Biochemist: What surface does this antibody Fv cover on the pectate lyase from Pseudoalteromonas luteoviolacea?

Structural biologist: A patch of strands and loops rich in histidine and tyrosine, with several charges and an adjoining helix. The structures and binding changes we discuss all come from computation, not experiment.

Biochemist: The target is: MKTLFSIVALFAAFSSQASGTWIQNTKVTDVRWYDHNGGHGYITTENNSNPECPNAKTGTHRYFSNTGNNTQSIISLGLSAMLSDKTVNILVEGCHDSLHSKVKGIVINR

The starting Fv is: VH: DVQLQESGPGLVKPSQSLSLTCTVTGYSSGLIFGSNWIRQFPGNKLEWMGYINLHGRTKYNPSLKSRISITRDTSKNQFFLQLNSVTTEDTATYYCAIRVITERYWGQGTLVTVSA VL: DIVLTQSPTIMSVSPGEKVTLTCSASSSIFGDDLYWYQQKPGSSPKVWIYSASNLESGVPARFSGSGSGTSYSLTISSMEAEDAASYFCLQDFEFPYTFGGGTKLELK

Backbone model:
Amino acid sequence: MKTLFSIVALFAAFSSQASGTWIQNTKVTDVRWYDHNGGHGYITTENNSNPECPNAKTGTHRYFSNTGNNTQSIISLGLSAMLSDKTVNILVEGCHDSLHSKVKGIVINR
Amino acid sequence: DVQLQESGPGLVKPSQSLSLTCTVTGYSSGLIFGSNWIRQFPGNKLEWMGYINLHGRTKYNPSLKSRISITRDTSKNQFFLQLNSVTTEDTATYYCAIRVITERYWGQGTLVTVSA
Amino acid sequence: DIVLTQSPTIMSVSPGEKVTLTCSASSSIFGDDLYWYQQKPGSSPKVWIYSASNLESGVPARFSGSGSGTSYSLTISSMEAEDAASYFCLQDFEFPYTFGGGTKLELK
């Protein structure tokens, strides 16, 4: 009981300190980029969990922009996963316009 | 340039299946992100019917349920619509449309009339 | 399903008048997922405005688009005869993709 409580508290503390939520084992279905409005895009996934946008509940589009993102890396990883039909784990943190969880990282699964 | 052409019977009897072919020409780069069927009813209402993606996976409008099937033959740059158990309510102009990364192209449309 | 509502179904406008067409969504969508199509009789629909406010190549500068959330509009600053057509909005924010019912724009 003490060890389980400590593990739960540690995970809660790490979640609080290590911001963001992982969306696990999902296919990428689309990658979009728009040059207008300062440059932004989306990684679209089969998974419709939208964990960083509580008022939207679900959503498949993961927002990224030139502000605060390495857009080339996000586009490259997303497109590589989509074209190879591999699943990704995608890290999302924060919510764009109350609609889209924002991309923080992408890991292509084997 | 890219052109899409719908082909198939213009007249189908109720309870039978509607089958259409979309042939894509003038496109050499090889990646079509989505291949769609859209229909336009008398009175001009448009309905997205579904698509098939670059890996052959489909999404269908729930309003069509299990009546619809979209398939493709990538070696011929063709994709197909089958709509089962048609009624007169399925009379419409049927369009095929594709998305190539950011570009969208539509066919000219073909009228399919469902009548006895 | 996200329902897109366009009204009126028919709008008659004199040459040179300003035209505003509206598209209302049943739930909030993002402007990048909102398109306007123009359709003339005997032709397929053509993308006219993408991402709510961006004109497709070859669209006259008298056209503009705006909106966010649940409310979007297409504006023609000065009506011309060639603008008479049906206009549809489309969303691809979530499945199923849906079109508005359309507005037929006629020249008085």
């Amino acid at each position: 009981m003490k060890t389980l409580f400590s593990i739960v508290a540690l995970f809660a503390a790490f979640s609080s300190q290590a911001s963001g939520t992982w969306i696990q084992n999902t296919k990428v279905t689309d990658v979009r980029w728009y040059d207008h409005n300062g440059g932004h895009g989306y990684i679209t996934t089969e998974n419709n969990s939208n964990p960083e946008c509580p008022n939207a509940k679900t959503g498949t589009h993961r927002y990224f922009s030139n502000t605060g993102n390495n857009t080339q890396s996000i586009i490259s990883l997303g497109l590589s996963a989509m074209l190879s039909d591999k699943t990704v784990n995608i890290l999302v943190e924060g919510c764009h316009d109350s609609l889209h969880s924002k991309v923080k990282g992408i890991v292509i699964n084997r | 340039d890219v052109q899409l052409q719908e082909s198939g019977p213009g007249l189908v009897k109720p309870s039978q299946s509607l089958s259409l072919t979309c042939t894509v020409t003038g496109y050499s780069s090889g990646l079509i992100f989505g291949s769609n069927w859209i229909r336009q009813f008398p009175g001009n209402k448009l309905e997205w019917m579904g698509y098939i993606n670059l890996h052959g996976r489909t999404k269908y409008n729930p309003s069509l349920k299990s009546r619809i099937s979209i398939t493709r033959d990538t070696s011929k740059n063709q994709f197909f619509l089958q709509l089962n158990s048609v009624t007169t309510e399925d009379t419409a102009t049927y369009y095929c449309a594709i998305r190539v990364i950011t570009e969208r192209y539509w066919g000219q449309g073909t009228l399919v009339t469902v009548s006895a | 399903d996200i329902v897109l509502t366009q009204s009126p179904t028919i709008m008659s406008v004199s040459p040179g008048e300003k035209v505003t067409l509206t598209c209302s969504a049943s739930s909030s969508i993002f402007g990048d997922d909102l398109y306007w199509y123009q359709q003339k009789p005997g032709s397929s629909p053509k993308v006219w405005i993408y991402s709510a406010s961006n004109l497709e190549s070859g669209v006259p500068a008298r056209f503009s688009g705006s909106g966010s959330g649940t409310s979007y509009s297409l504006t023609i600053s000065s009506m011309e005869a060639e603008d008479a057509a049906s206009y549809f909005c489309l969303q691809d924010f979530e499945f199923p993709y849906t079109f508005g019912g359309g507005t037929k724009l006629e020249l008085k």

Numbering is sequential along each chain, with H: and L: marking the antibody's heavy and light chains and target residues unprefixed. The first trial is L:N54Y, where the asparagine rests against His36. The predicted consequence?

Structural biologist: Improvement. Tyrosine also meets His36, and its ring probably offers the histidine a broader surface. Although L:Asp92 loses its salt bridge to Arg32, this becomes the best design so far.

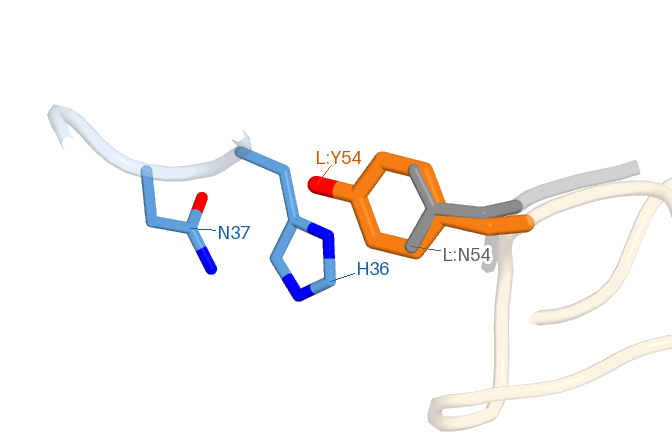
L:N54Y near His36 and Asn37, with the old side chain gray, the new one orange and target residues blue. Only one of the repeated predictions is pictured each time, with dashes for its possible hydrogen bonds; the text counts only contacts that most of the models share.

Biochemist: Next come H:H55K, H:R57D, H:R99N and L:D33E together. H:His55 hydrogen-bonds to the Met82 backbone and touches Leu83 and Asp85. H:Arg57, near Lys27, forms salt bridges with Glu46 and Asp85, as H:Arg99 does with Asp30 and L:Asp33 with Arg32. Tighter or looser in the prediction?

Structural biologist: Far looser, so we drop them. The variant cannot be placed reliably on the target. Putting aspartate beside Glu46 and Asp85 could cause repulsion, but no edit can be singled out.

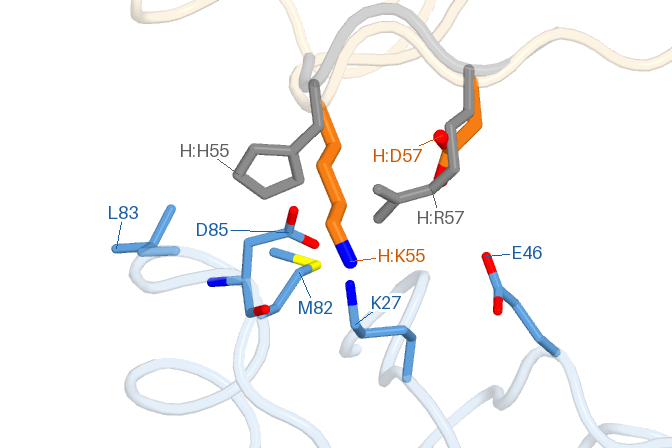
H:H55K and H:R57D near Lys27, Glu46, Met82, Leu83 and Asp85, with the variant laid onto the earlier pose.

Biochemist: L:Asp32 lies against Tyr34 and hydrogen-bonds to His36, His40 and Tyr42. Does L:D32N leave predicted binding intact?

Structural biologist: No, it impairs it, and aspartate stays. Asparagine keeps the His40 bond and adds a backbone bond to Tyr34, but loses those to His36 and Tyr42. These polar partners seem to prefer a charged acceptor to an amide.

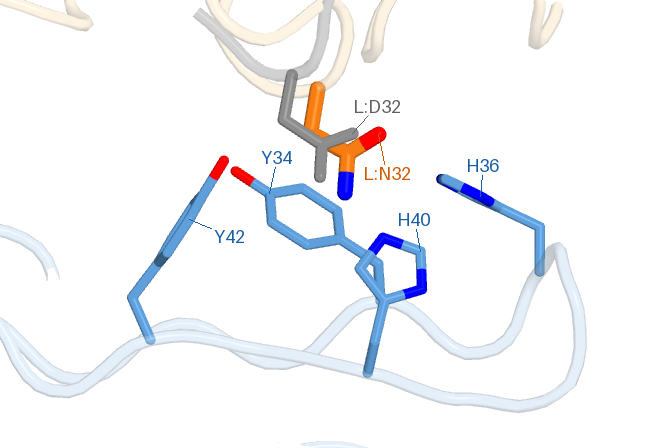
L:D32N among Tyr34, His36, His40 and Tyr42.

Biochemist: Take H:G34F with L:D33F. The glycine has no lasting contact, and the aspartate pairs with Arg32. Might this variant be expected to bind more poorly?

Structural biologist: No, it should bind better, and both edits carry forward. H:Phe34 reaches Asp30, while L:Phe33 nestles against Arg32, Tyr42 and His61. Aromatic rings suit such flat side chains, so added packing may outweigh the lost salt bridge, though either edit could be responsible.

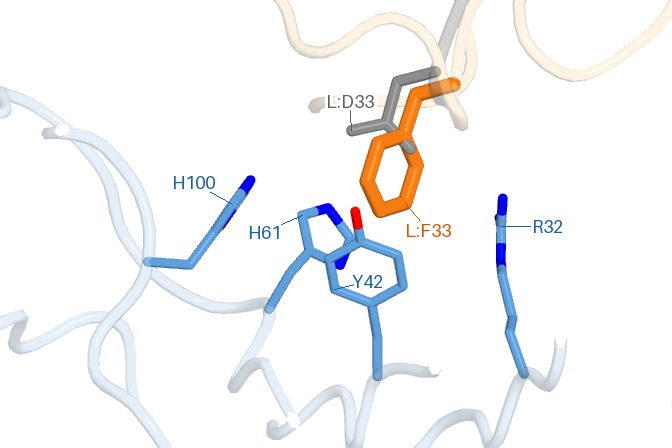
L:D33F beside Arg32, Tyr42, His61 and His100.

Biochemist: In the best design so far, H:Phe33 touches Leu79 and Met82. Briefly, H:F33I and predicted binding?

Structural biologist: No real effect, so it is set aside. Isoleucine retains only Met82, suggesting that the Leu79 contact adds little.

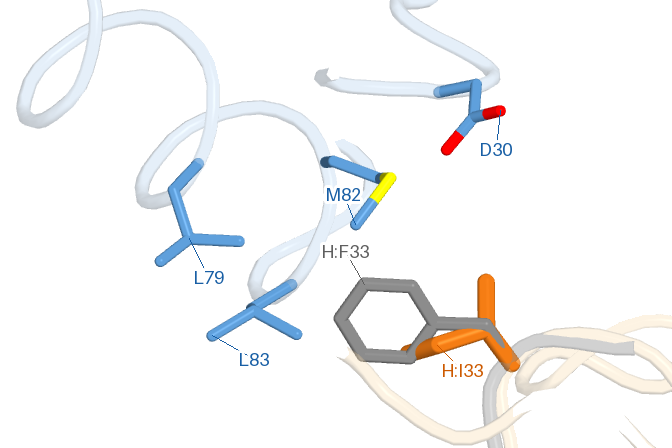
H:F33I near Asp30, Leu79, Met82 and Leu83.

Biochemist: H:Ile101 has no steady partner on the target. What change is predicted for H:I101L?

Structural biologist: Essentially none. Leucine finds no partner either, which probably explains it. We keep the previous design.

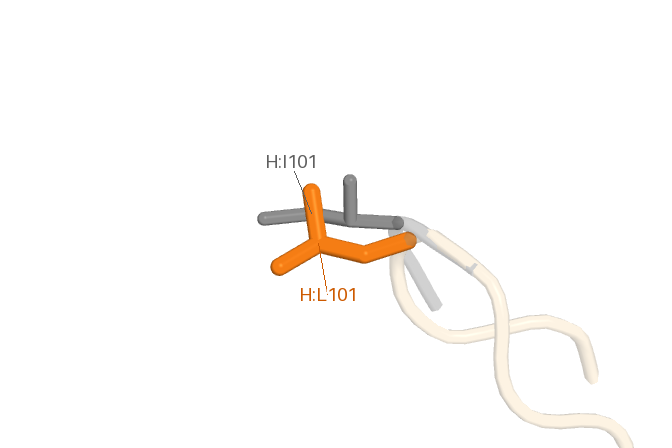
H:I101L, with no target residue close enough to draw.

Biochemist: Back to H:Phe33, against Leu79 and Met82. Is modelled binding tighter or looser after H:F33Y?

Structural biologist: Neither, really, and it is not adopted. Tyrosine contacts Met82 without Leu79, and its hydroxyl finds no bond. This position appears tolerant.

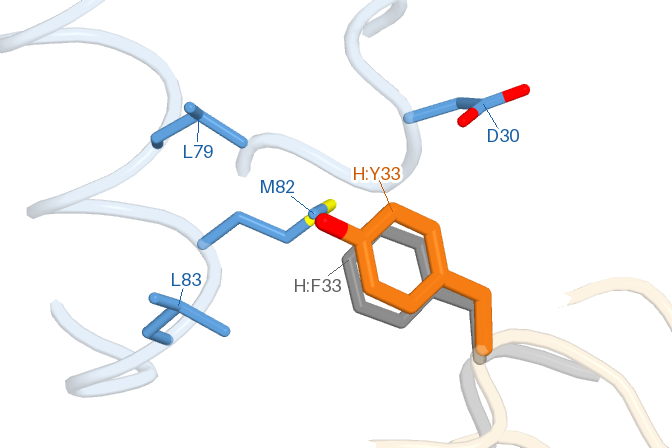
H:F33Y near Asp30, Leu79, Met82 and Leu83.

Biochemist: Now H:F33I and H:I101L join L:F30S and L:F93Y. At the start, L:Phe30 spans Tyr42, His96, Asp97, Leu99 and His100. L:Phe93 touches His61 and His100, with a backbone bond to His61. Does predicted binding survive?

Structural biologist: Yes, and it improves, making this the best design so far. L:Ser30 hydrogen-bonds to Tyr42. L:Tyr93 keeps the ring's contacts, reaches Thr58 and hydrogen-bonds to His100. H:Ile33 only grazes Met82, and H:Leu101 remains unengaged. The heavy-chain edits were neutral alone, so I suspect the light-chain pair, whose hydroxyls suit these polar rings, but neither is isolated.

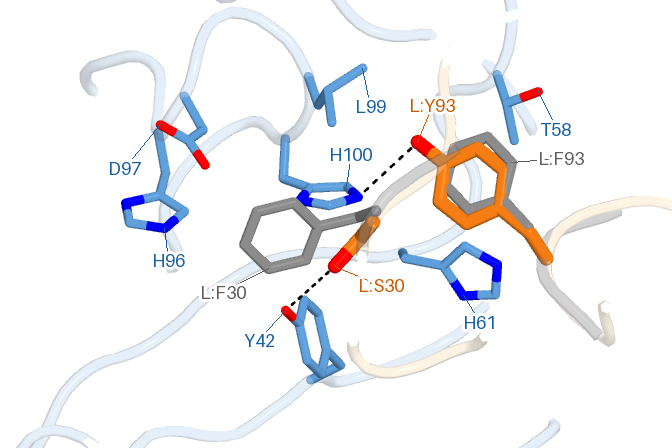
L:F93Y and L:F30S near Tyr42, Thr58, His61, Leu99 and His100.

Biochemist: Consider H:R57P, L:I29A, L:D32M and L:Y35S. H:Arg57 pairs with Glu46 and Asp85, and L:Ile29 brushes Leu99. L:Asp32 now hydrogen-bonds to His40, Tyr42 and, through the backbone, Tyr34, while L:Tyr35 bonds to Arg32. Would you expect poorer binding?

Structural biologist: Yes, poorer binding is expected, so none is kept. The proline, alanine and serine make no lasting contacts. Methionine stretches along Arg32, Tyr34, His40, Gly41 and Tyr42, with only a backbone bond to Arg32. New packing around Tyr34 apparently cannot replace the lost polar interactions, though the blame cannot be divided.

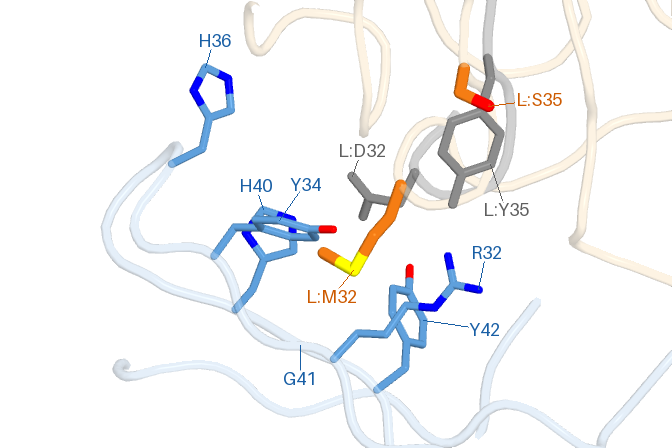
L:D32M and L:Y35S near Arg32, Tyr34, His40, Gly41 and Tyr42.

Biochemist: Then H:R104I, L:D32T, L:S51H and L:Y93F. H:Arg104 sits near the like-charged Arg32. L:Asp32 has those same bonds, L:Ser51 bonds to His36, and L:Tyr93 to His61 and His100. What do these do to predicted binding?

Structural biologist: They impair it and are discarded. H:Ile104 touches nothing steadily, and L:Thr32 merely leans on Tyr34 and Tyr42. L:His51 bonds to Tyr34 instead of His36, L:Phe93 lacks the His100 bond, and L:Tyr35 releases Arg32. Lost hydrogen bonds may outweigh any relief from repulsion, but the edits are confounded.

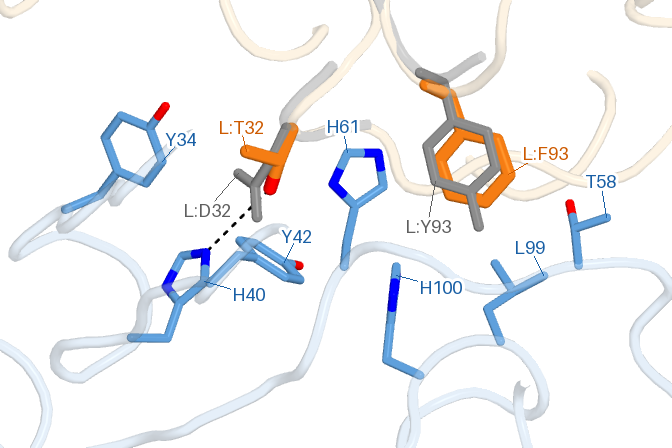
L:D32T and L:Y93F near Tyr34, His40, Tyr42, His61 and His100.

Biochemist: What about L:D32Y alone, replacing the aspartate bonded to His40 and Tyr42? A verdict on the prediction?

Structural biologist: Decline, so aspartate remains. The ring fits against Tyr34, His40 and Tyr42 and keeps the backbone bond, but the side-chain bonds disappear, as does that from L:Ser51 to His36. As with asparagine, losing the carboxylate is the likely cost.

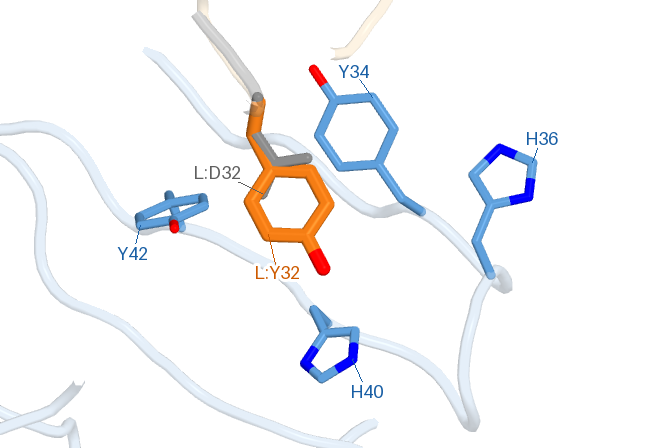
L:D32Y among Tyr34, His36, His40 and Tyr42.

Biochemist: H:H55N comes with L:F33A. The histidine bonds to the Met82 backbone beside Leu83 and Asp85, and the phenylalanine contacts Arg32, Tyr42 and His61. Is the prediction tighter or looser?

Structural biologist: Looser, and both are dropped. Asparagine preserves the Met82 bond and adds one to Asp85. Alanine hardly reaches Arg32, and nearby L:Ser30 and L:Tyr35 lose their hydrogen bonds. That points toward the missing ring, without proving it.

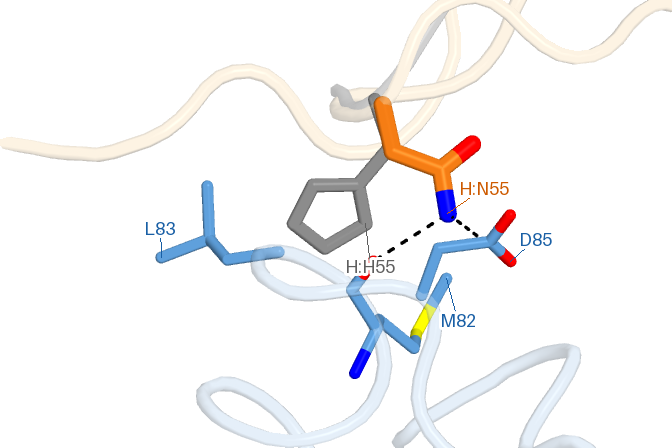
H:H55N near Met82, Leu83 and Asp85, with the old binder laid onto the new pose.

Biochemist: H:Arg99 forms a salt bridge with Asp30 but lies close to Arg32. Does H:R99Y leave modelled binding intact?

Structural biologist: Yes, essentially untouched, and arginine stays. Tyrosine only skims both residues, and L:Tyr93 loses its His100 bond. Perhaps the lost attraction and lost repulsion cancel.

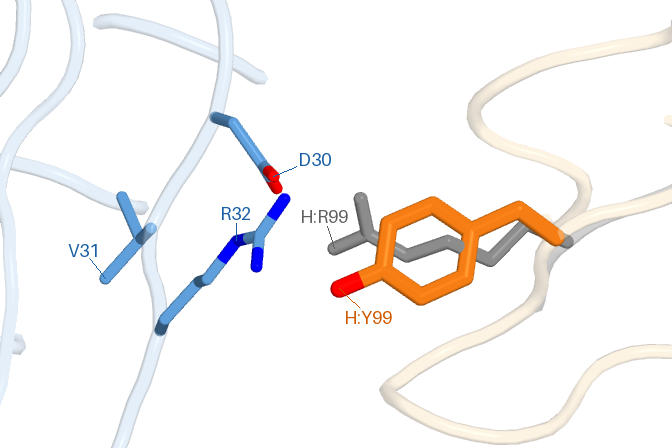
H:R99Y near Asp30, Val31 and Arg32.

Biochemist: H:Ile33 grazes Met82, and L:Ser30 bonds to Tyr42. Might H:I33L with L:S30T be expected to bind more poorly?

Structural biologist: No, binding should be similar, so nothing changes. Leucine sits more firmly against Met82, while threonine gives up the bond and brushes Tyr42, Leu99 and His100. The effects could be small or offsetting.

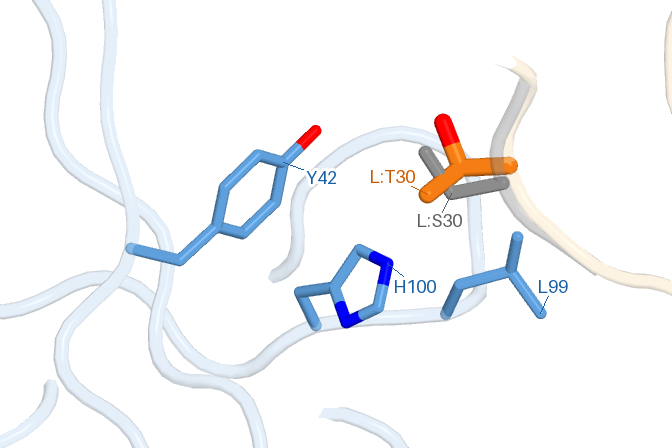
L:S30T near Tyr42, Leu99 and His100.

Biochemist: L:Tyr93 lies against Thr58, His61 and His100, bonding to both histidines. Briefly, L:Y93H and predicted binding?

Structural biologist: No real effect, so tyrosine stays. Histidine keeps only the backbone bond to His61, while L:Ser30 now touches His100. The contacts do not readily explain this tolerance, but the tyrosine's extra ones seem dispensable.

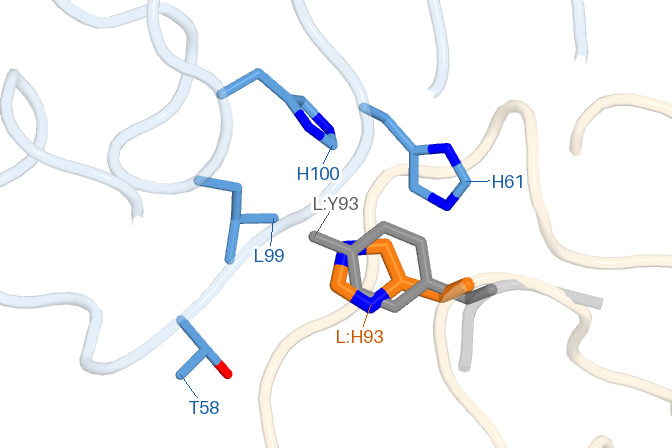
L:Y93H near Thr58, His61, Leu99 and His100.

Biochemist: Which design is best overall?

Structural biologist: The one carrying H:F33I, H:G34F, H:I101L, L:F30S, L:D33F, L:N54Y and L:F93Y. It has a confidently modelled interface and is predicted to bind far better than the start.

Its sequence is: VH: DVQLQESGPGLVKPSQSLSLTCTVTGYSSGLIIFSNWIRQFPGNKLEWMGYINLHGRTKYNPSLKSRISITRDTSKNQFFLQLNSVTTEDTATYYCAIRVLTERYWGQGTLVTVSA VL: DIVLTQSPTIMSVSPGEKVTLTCSASSSISGDFLYWYQQKPGSSPKVWIYSASYLESGVPARFSGSGSGTSYSLTISSMEAEDAASYFCLQDYEFPYTFGGGTKLELK

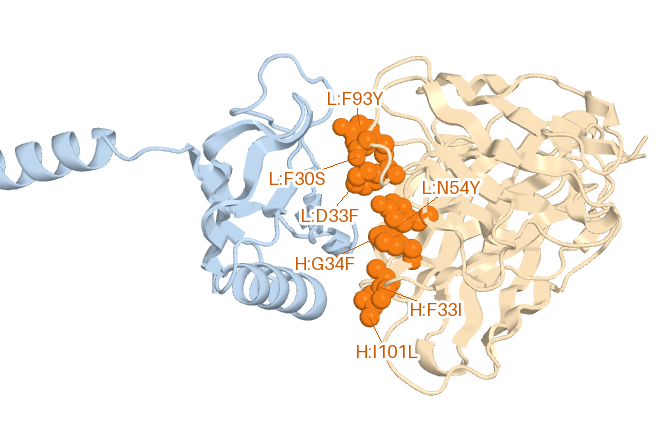
The final complex, with the target pale blue, the binder pale orange and side chains that differ from the start as orange spheres.

Biochemist: So what does this target want?

Structural biologist: The predictions favor a carboxylate at L:32 among Tyr34, His40 and Tyr42, and an aromatic ring at L:54 against His36. With less certainty, because the edits came in groups, they favor phenylalanine at L:33 against Arg32, Tyr42 and His61, phenylalanine at H:34 by Asp30, and a small hydroxyl side chain at L:30. They also support keeping H:Arg57 facing Glu46 and Asp85, L:Tyr35 on Arg32, and a hydrogen-bonding residue at H:55 for the Met82 backbone.

Tyrosine or histidine serves at L:93, and H:33, H:99 and H:101 tolerate the swaps tried singly. The predictions argue against trading L:Asp32 for a neutral residue and, more tentatively, against shrinking L:Phe33 or removing several salt bridges at once.